The starting design is a 76-residue minibinder that lays two helices against a largely helical face of its target, the type II CRISPR-associated endonuclease Cas1 from Bacteroidota. Every structure and binding outcome described here is computed, not measured.

Target sequence: MPSEFLGIQFKYINKWVDEVKSGDAENHESRAAVYYWKHIFGLDGFTRYAQGEPPNNLLNYGYAILRAITARALIGSGMLPTVGIFHRNKYNAFCLADDIMEPYRIYVDVLVNEIIQSGDSYHDLDTELKTQLLQLPVMDVNIDGKKSPLMVAMSRTTNSLHECFMGISRKLLYPIFE

Starting design: MSEADRRLRAVLRDAQREFRRLLDREFRQLLRQLLESDNEEETEAFYKRWVEDMIAEKEAFRLFVEKMRRIFSSSQ

A model of the two together, with the target as the first chain:
């Protein structure tokens, strides 16, 4: 399947999901989520939610790793992960990390898909599966025209955010999924 | 560049390197805790505690840098 087609579909789905989070209705989010997960995993009937059946367990764990990578990068850049630019919820103590990590979630999803497609059991999140997911920090991504480990790329993203806050730059750097 | 400026830059470079080493060491410890945990609530608690601890360490580092800048400024 052409990577250009998948890239276009991911872009539209991610944009649509973000717009639905602003309060427009379960119907758009539900349909976008069903479309996305069907095309990523190829699993009929899969629904993404934190207490759901596997591979929800793998996604939860992968996103926890990603969130930790993001928080590390934010702290290293002098940005506090508890301040949200894109959220108005005063009670979400860690919303900045959630905001910054959103464009990186695809790398978790792809890594989980590789586990699913391997044919190995993933019902129980054992040490072997956790070890595979813990490769996320060193996963190569394309940022600013160069291949970099995801952990390094995240630091470049959070540094660019800091430069934007300081008025030094107007360009926020994110990797491009290919 | 004055001797005070040279010493200040050296102190700050050493302090920044030490903070980076601390952050890297504590992050590896967090990843080990995530590897050993099977409980999502425990994983969330480890993450939140880690973030709070690292924010406190970053603030301590910032205050140290600020103090050093004052000390070397007053010695000129």
């Amino acid at each position: 399947m052409p990577s250009e087609f998948l890239g276009i579909q991911f872009k539209y789905i991610n944009k649509w999901v973000d717009e639905v989070k602003s309060g427009d209705a379960e119907n758009h989010e539900s349909r976008a989520a069903v479309y996305y997960w069907k095309h990523i995993f190829g699993l009929d009937g899969f629904t993404r939610y934190a207490q759901g059946e596997p591979p929800n367990n793998l996604l939860n764990y992968g996103y926890a790793i990603l969130r930790a990578i993001t928080a590390r990068a934010l702290i290293g850049s002098g940005m506090l992960p508890t301040v949200g630019i894109f959220h108005r919820n005063k009670y979400n103590a860690f919303c900045l990390a959630d905001d910054i990590m959103e464009p990186y979630r695809i790398y978790v999803d792809v890594l989980v898909n590789e586990i699913i497609q391997s044919g190995d059991s993933y019902h129980d999140l054992d040490t072997e599966l956790k070890t595979q997911l813990l490769q996320l920090p060193v996963m190569d991504v394309n940022i600013d025209g160069k291949k970099s480990p995801l952990m390094v790329a995240m630091s470049r993203t959070t540094n660019s955010l800091h430069e934007c806050f300081m008025g030094i730059s107007r360009k926020l750097l994110y990797p491009i999924f290919e | 560049m004055s001797e005070a400026d040279r010493r200040l830059r050296a102190v700050l470079r050493d302090a920044q390197r030490e903070f980076r080493r601390l952050l890297d060491r504590e992050f590896r410890q967090l990843l080990r805790q995530l590897l050993e945990s099977d409980n999502e609530e425990e994983t969330e608690a480890f993450y939140k505690r880690w973030v709070e601890d690292m924010i406190a360490e970053k603030e301590a580092f910032r205050l140290f840098v600020e103090k050093m800048r004052r000390i070397f400024s007053s010695s000129q």

The binder's first helix runs from target Ile75 and Arg72 toward Tyr61, Lys130 and Leu134. The second returns past target Asn60, Arg67 and Phe94 to Leu80. Each trial alters the best design so far, called the reference, and swaps always name binder residues.

Trial 1 is Phe19Ala, in the first helix, where the phenylalanine rests on target Ile75. The binder with this swap is predicted to be a much weaker hit than the reference. It has no reliable pose, perhaps because a methyl group cannot replace the ring's nonpolar bulk.

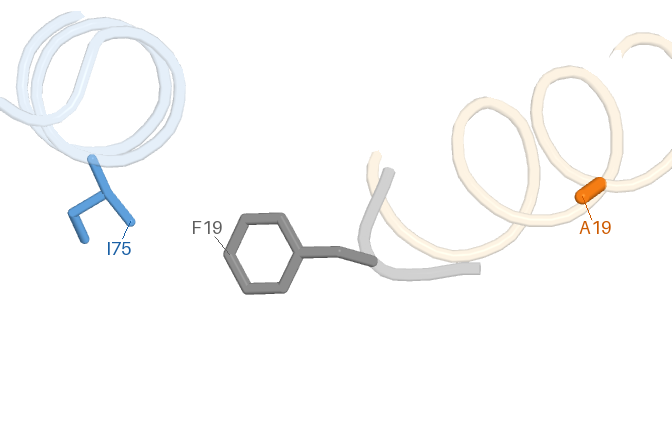
Phe19Ala on the reference pose near target Ile75, with the old side chain gray, the new one orange and target residues blue. The close-ups each come from a single predicted structure, whose polar contacts are dashed; some don't hold up in repeat predictions, and the text doesn't count them.

Trial 2, Met54Tyr, replaces a second-helix methionine that also lies against target Ile75. The swap is likely to be very detrimental to binding. The model cannot place the variant with confidence, and a rigid ring may not fit where a flexible chain does.

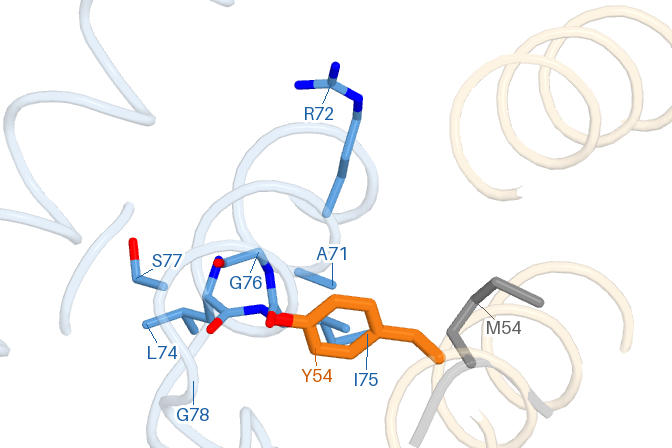
Met54Tyr on the reference pose, with target Ala71, Arg72 and Leu74 through Gly78.

Trial 3 is Phe19Tyr + Phe27Glu. Phe19 contacts target Ile75, while Phe27, in the same helix, sits among target Ala68, Ile69, Arg72 and Met151. Predicted binding comes out far weaker than for the reference, with no dependable pose. Burying a carboxylate in that mostly nonpolar patch is plausibly costly, but the two swaps cannot be separated.

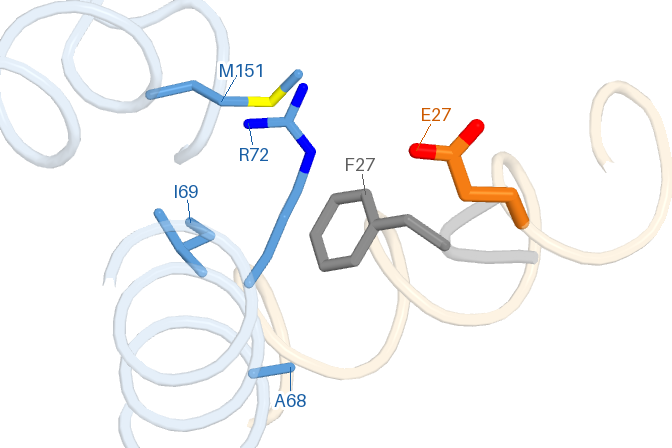
Phe27Glu on the reference pose, with target Ala68, Ile69, Arg72 and Met151.

Trial 4, Leu30Arg, changes a first-helix leucine that only grazes target Ala68. This binder is a much weaker predicted hit, and its placement is uncertain. So light a contact explains little, though a long, charged chain may be hard to accommodate there.

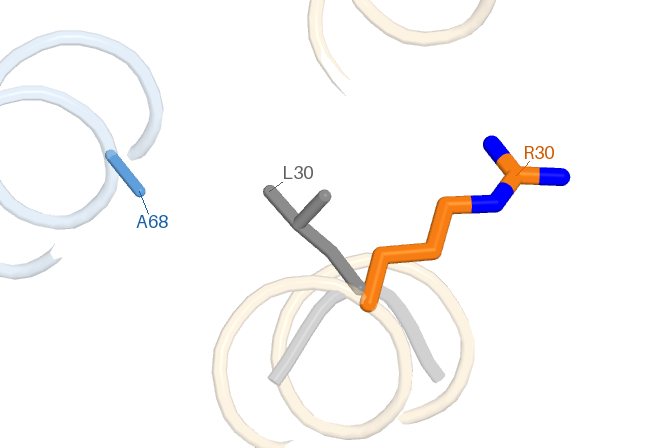
Leu30Arg on the reference pose beside target Ala68.

Trial 5 is Arg20Gln + Arg69Lys, in the first and second helices respectively. Neither arginine keeps up a contact with the target. The pair is likely beneficial for binding, and both swaps enter the reference. Gln20 brushes target Arg72, while Lys69 still makes no lasting contact. Removing a positive charge near Arg72 could ease repulsion, although neither swap is tested alone.

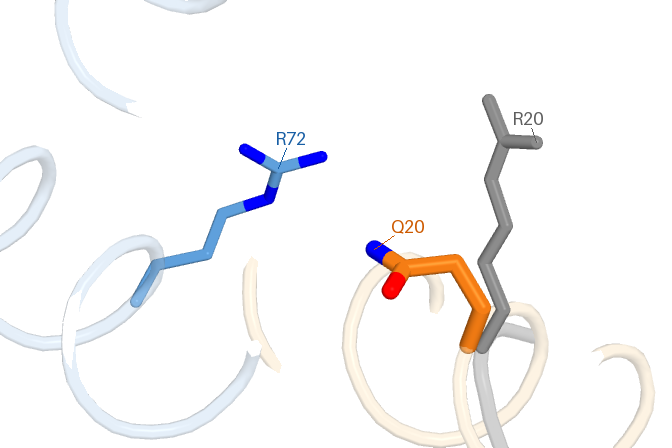
Arg20Gln and target Arg72.

Trial 6, Leu23Tyr, replaces a first-helix leucine lying against target Arg72. Modelled binding comes out far weaker than for the reference. No trustworthy pose emerges, suggesting that a space suited to leucine cannot take the larger ring.

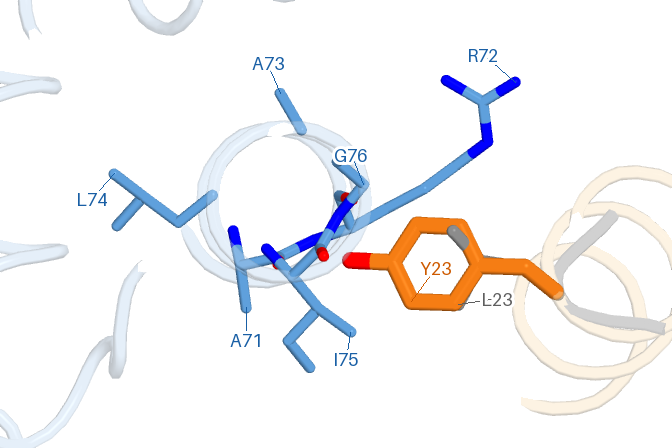
Leu23Tyr on the reference pose, with target Ala71 through Gly76.

Trial 7, Phe27Leu, returns to the ring nestled among target Ala68, Ile69, Arg72 and Met151. The variant is predicted to be a much weaker hit. Leucine keeps these partners except Ile69, and the pose shifts. Binder Asp38 gains a salt bridge to target Lys130, but binder Leu35 loses its packing on Lys130 and Glu40 leaves target Asn60. In this background, the smaller side chain seems to unsettle the wider interface.

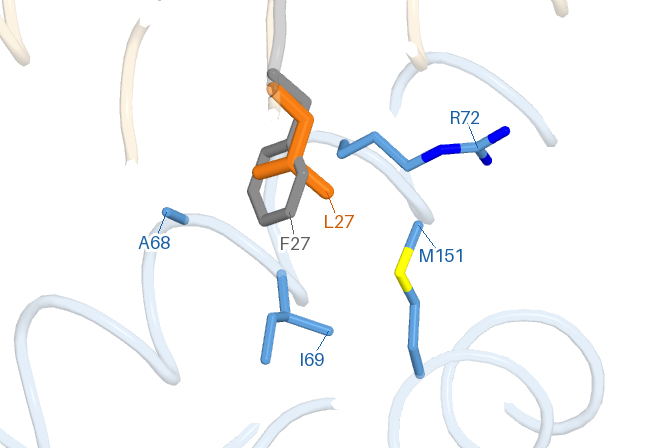
Phe27Leu with the old binder laid onto the new pose, beside target Ala68, Ile69, Arg72 and Met151.

Trial 8, Gln20Glu, alters the glutamine that lightly touches target Arg72. The swap is likely detrimental to binding. Glu20 holds no regular contact, although binder Leu34 picks up target Tyr61. An opposite charge near an arginine does not guarantee a salt bridge, and this position may prefer a neutral amide.

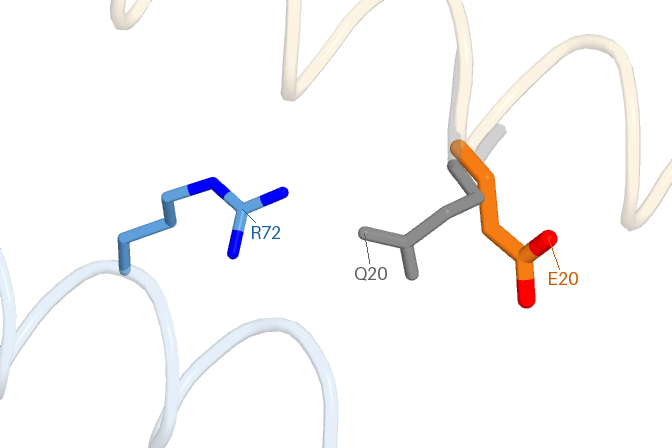
Gln20Glu and target Arg72.

Trial 9 is Glu40Gln, early in the second helix, where glutamate packs against and hydrogen-bonds to target Asn60. Computed binding comes out far weaker than for the reference. Gln40 keeps both interactions and binder Leu34 gains target Ile65, so the contacts do not explain the drop. The negative charge itself may matter.

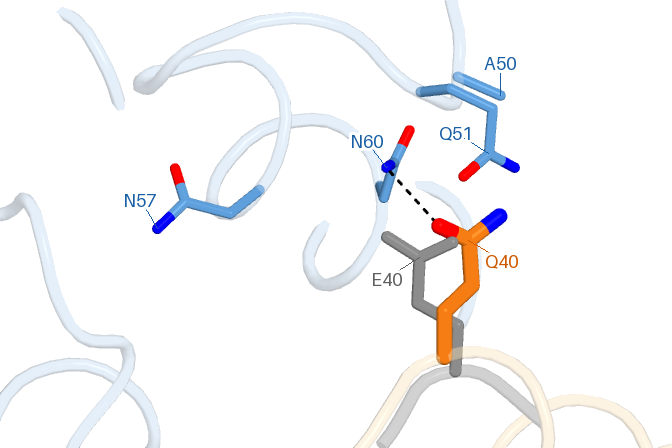
Glu40Gln with target Ala50, Gln51, Asn57 and Asn60.

Trial 10, Phe27Ser, again replaces the ring touching target Ala68, Ile69, Arg72 and Met151. This binder is expected to be a much weaker hit, and the model settles on no convincing pose. Small, polar serine probably leaves the nonpolar patch uncovered.

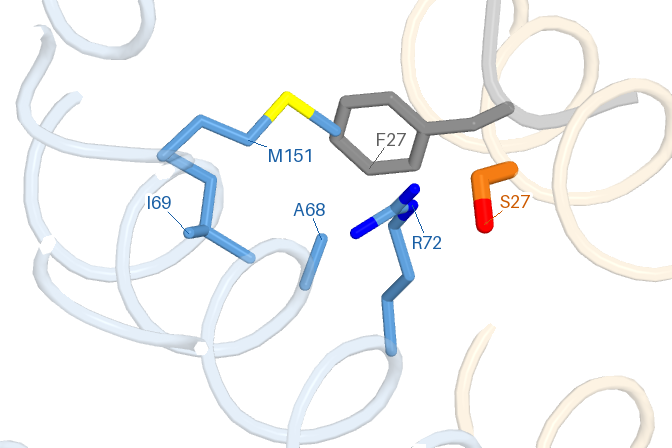
Phe27Ser with target Ala68, Ile69, Arg72 and Met151.

Trial 11, Lys48Met, changes a second-helix lysine that leans on target Phe94. The swap is likely to be strongly detrimental to binding. Methionine still lies against Phe94, so the contacts offer no explanation.

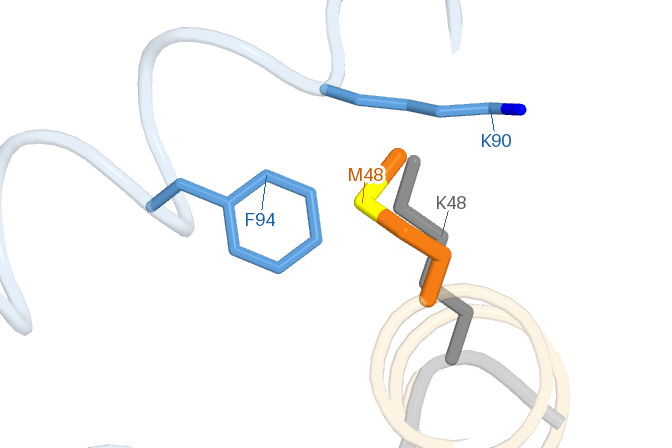
Lys48Met with target Lys90 and Phe94.

Trial 12, Lys48Glu, reverses the charge of that same neighbor of target Phe94. Predicted binding comes out weaker than for the reference, and again the contact survives. Lysine's positive charge may suit the aromatic ring, but that cannot explain why glutamate costs less than methionine.

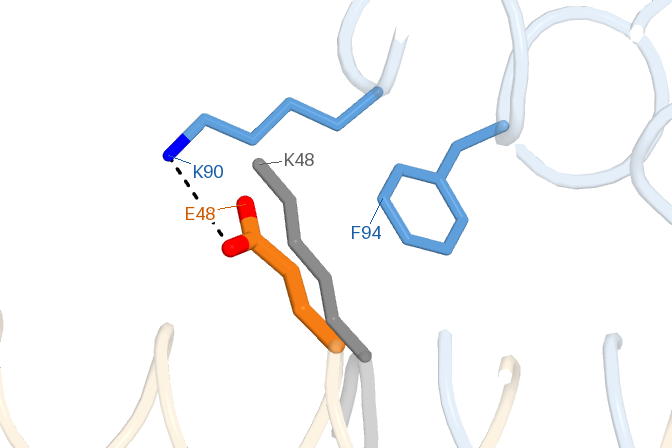
Lys48Glu with target Lys90 and Phe94.

Trial 13 is Lys58Gln, farther along the second helix, where lysine skims target Ile75, Gly76 and Gly78. The binder is a stronger predicted hit and becomes the reference. Gln58 hydrogen-bonds to the backbone of target Ile75 and Met79 and packs against Ile75, Gly78 and Leu80. Binder Leu23 also reaches Ile75, and Ile55 reaches target Pro81. An amide can both donate and accept hydrogen bonds, which probably suits the exposed backbone where this target helix becomes a loop.

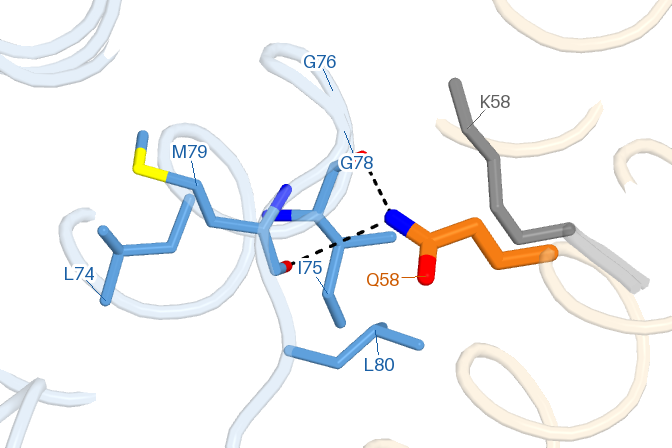
Lys58Gln with target Leu74, Ile75, Gly76, Gly78, Met79 and Leu80.

Trial 14, Ile55Leu, changes the second-helix residue resting on target Leu80 and Pro81. The swap is likely neutral for binding, and the reference keeps isoleucine. Leucine makes only glancing contact with target Ile75, Leu80, Pro81 and Phe86, so its wider reach may offset looser packing.

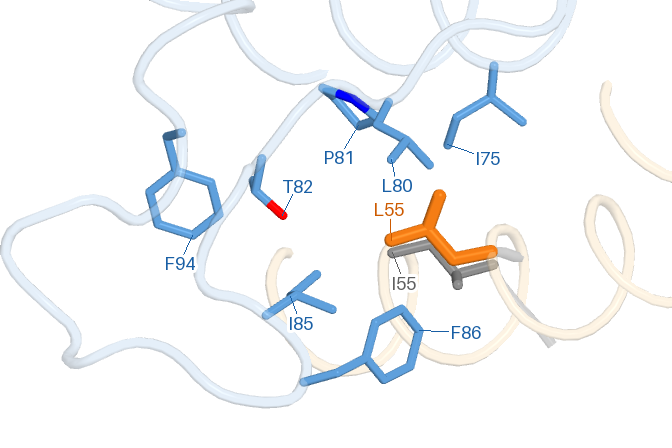
Ile55Leu with target Ile75, Leu80, Pro81, Thr82, Ile85, Phe86 and Phe94.

Trial 15 is Leu23Thr + Thr43Ala. Leu23 lies against target Arg72 and Ile75, while Thr43, in the second helix, just reaches target Tyr61 and Ala64. Modelled binding comes out far weaker, with no reliable pose. Both side chains shrink and may leave gaps, but neither can be singled out.

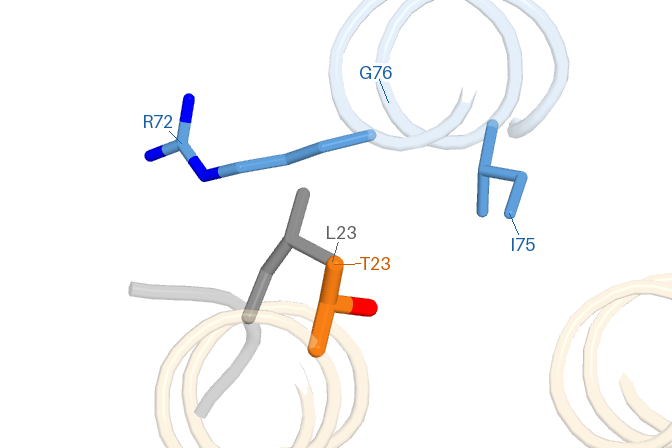
Leu23Thr with target Arg72, Ile75 and Gly76.

Trial 16 is Leu35Tyr, at the end of the first helix. Leucine packs against target Lys130 and Leu134, with backbone hydrogen bonds to Tyr61 and Lys130. The variant is predicted to be a stronger hit and becomes the reference. Tyrosine keeps these interactions and adds target Thr127. Its broad ring may cover this surface better, outweighing packing lost between binder Leu31, Ile55 and Gln58 and target Leu134, Pro81 and Gly78, respectively.

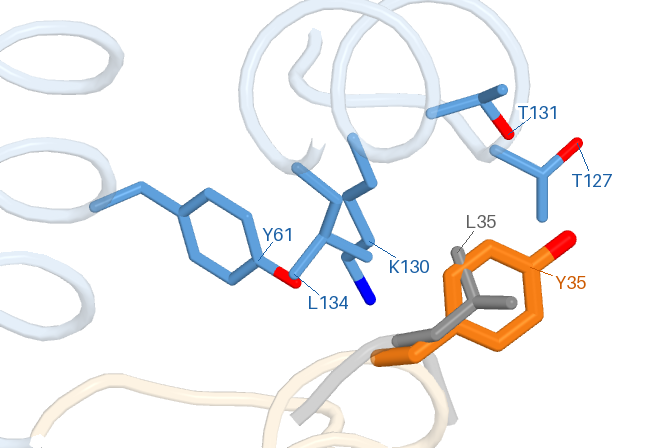
Leu35Tyr with target Tyr61, Thr127, Lys130, Thr131 and Leu134.

Trial 17 is Leu23Glu + Tyr35Glu. Leu23 touches target Arg72 and Ile75, and Tyr35 engages target Tyr61, Thr127, Lys130 and Leu134. The pair is likely very detrimental to binding. Glu23 forms a salt bridge with Arg72 but loses Ile75. Glu35 keeps only Leu134 and the backbone hydrogen bond to Lys130, and binder Glu40 lets go of target Asn60. The new charge pair apparently cannot repay the lost packing, though each swap's share is unknown.

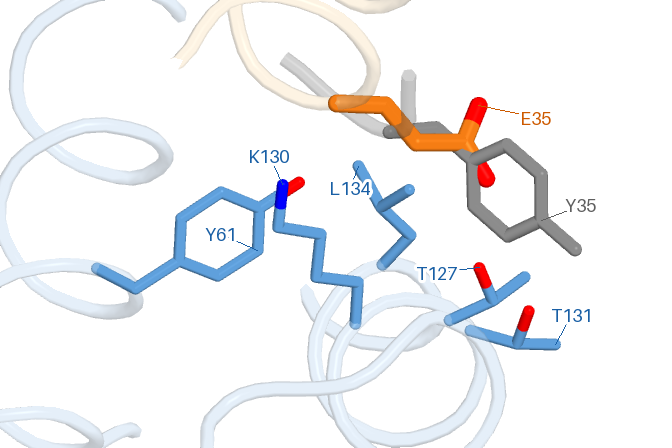
Tyr35Glu with target Tyr61, Thr127, Lys130, Thr131 and Leu134.

Trial 18 is Phe27Leu + Thr43Gln. Phe27 still contacts target Ala68, Ile69, Arg72 and Met151, while Thr43 now has no persistent partner. Predicted binding comes out stronger than for the reference, and both swaps are kept. Leu27 again gives up Ile69, and Gln43 packs against target Tyr61. Binder Gln20 gains hydrogen bonds to target Arg72 and the backbone of Gly76, while binder Trp50 loses target Ile75 and Val51 loses Phe94. Phe27Leu alone fares badly in trial 7, so its effect seems to depend on context. Gln43 may compensate, but Gln58 and Tyr35 have also arrived since then.

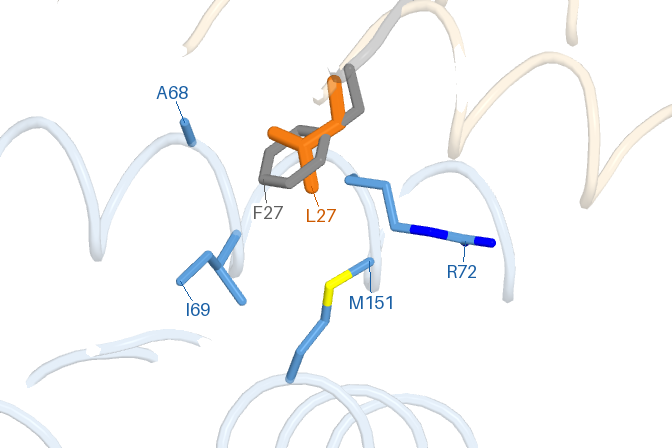
Phe27Leu with target Ala68, Ile69, Arg72 and Met151.

This design is the overall best, carrying Arg20Gln + Phe27Leu + Leu35Tyr + Thr43Gln + Lys58Gln + Arg69Lys. It is predicted to bind far better than the start, with a confidently modelled interface.

Final design: MSEADRRLRAVLRDAQREFQRLLDRELRQLLRQLYESDNEEEQEAFYKRWVEDMIAEQEAFRLFVEKMKRIFSSSQ

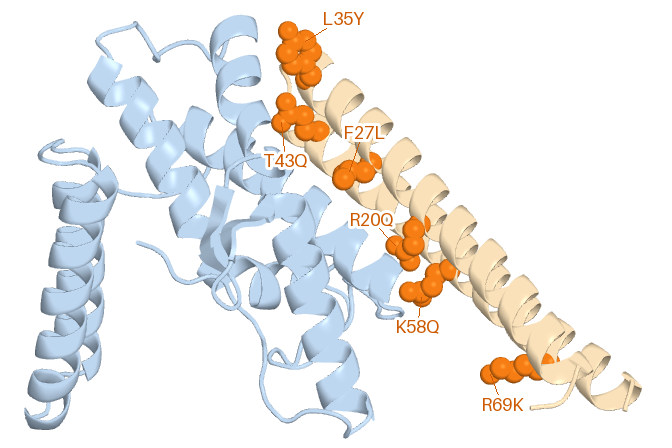
The final complex, with the target pale blue, the binder pale orange and side chains that differ from the start as orange spheres.

For this target, the predictions favor a nonpolar center along the helix bearing Ala68, Arg72 and Ile75. The binder covers it with Leu23, Tyr47, Trp50, Met54 and a hydrophobic residue at 27, where leucine is favored only alongside the other late swaps. Binder Asp24 pairs with Arg72 throughout the start and final designs, although it is never varied. Phe19 and Leu30 are worth keeping despite making no notable contact in the final model.

Around that center, the predictions favor binder glutamine at 58 for the target's exposed backbone and tyrosine at 35 over target Thr127, Lys130 and Leu134. Glutamines at 20 and 43 also belong to the best design, though each arrives with another swap. Binder position 40 prefers glutamate near target Asn60, 48 prefers lysine against target Phe94, and 55 accepts isoleucine or leucine. The predictions disfavor tyrosine at 23 or 54, alanine at 19, serine at 27, arginine at 30, and glutamates that replace nonpolar packing or Gln20, even when a target arginine or lysine is close by.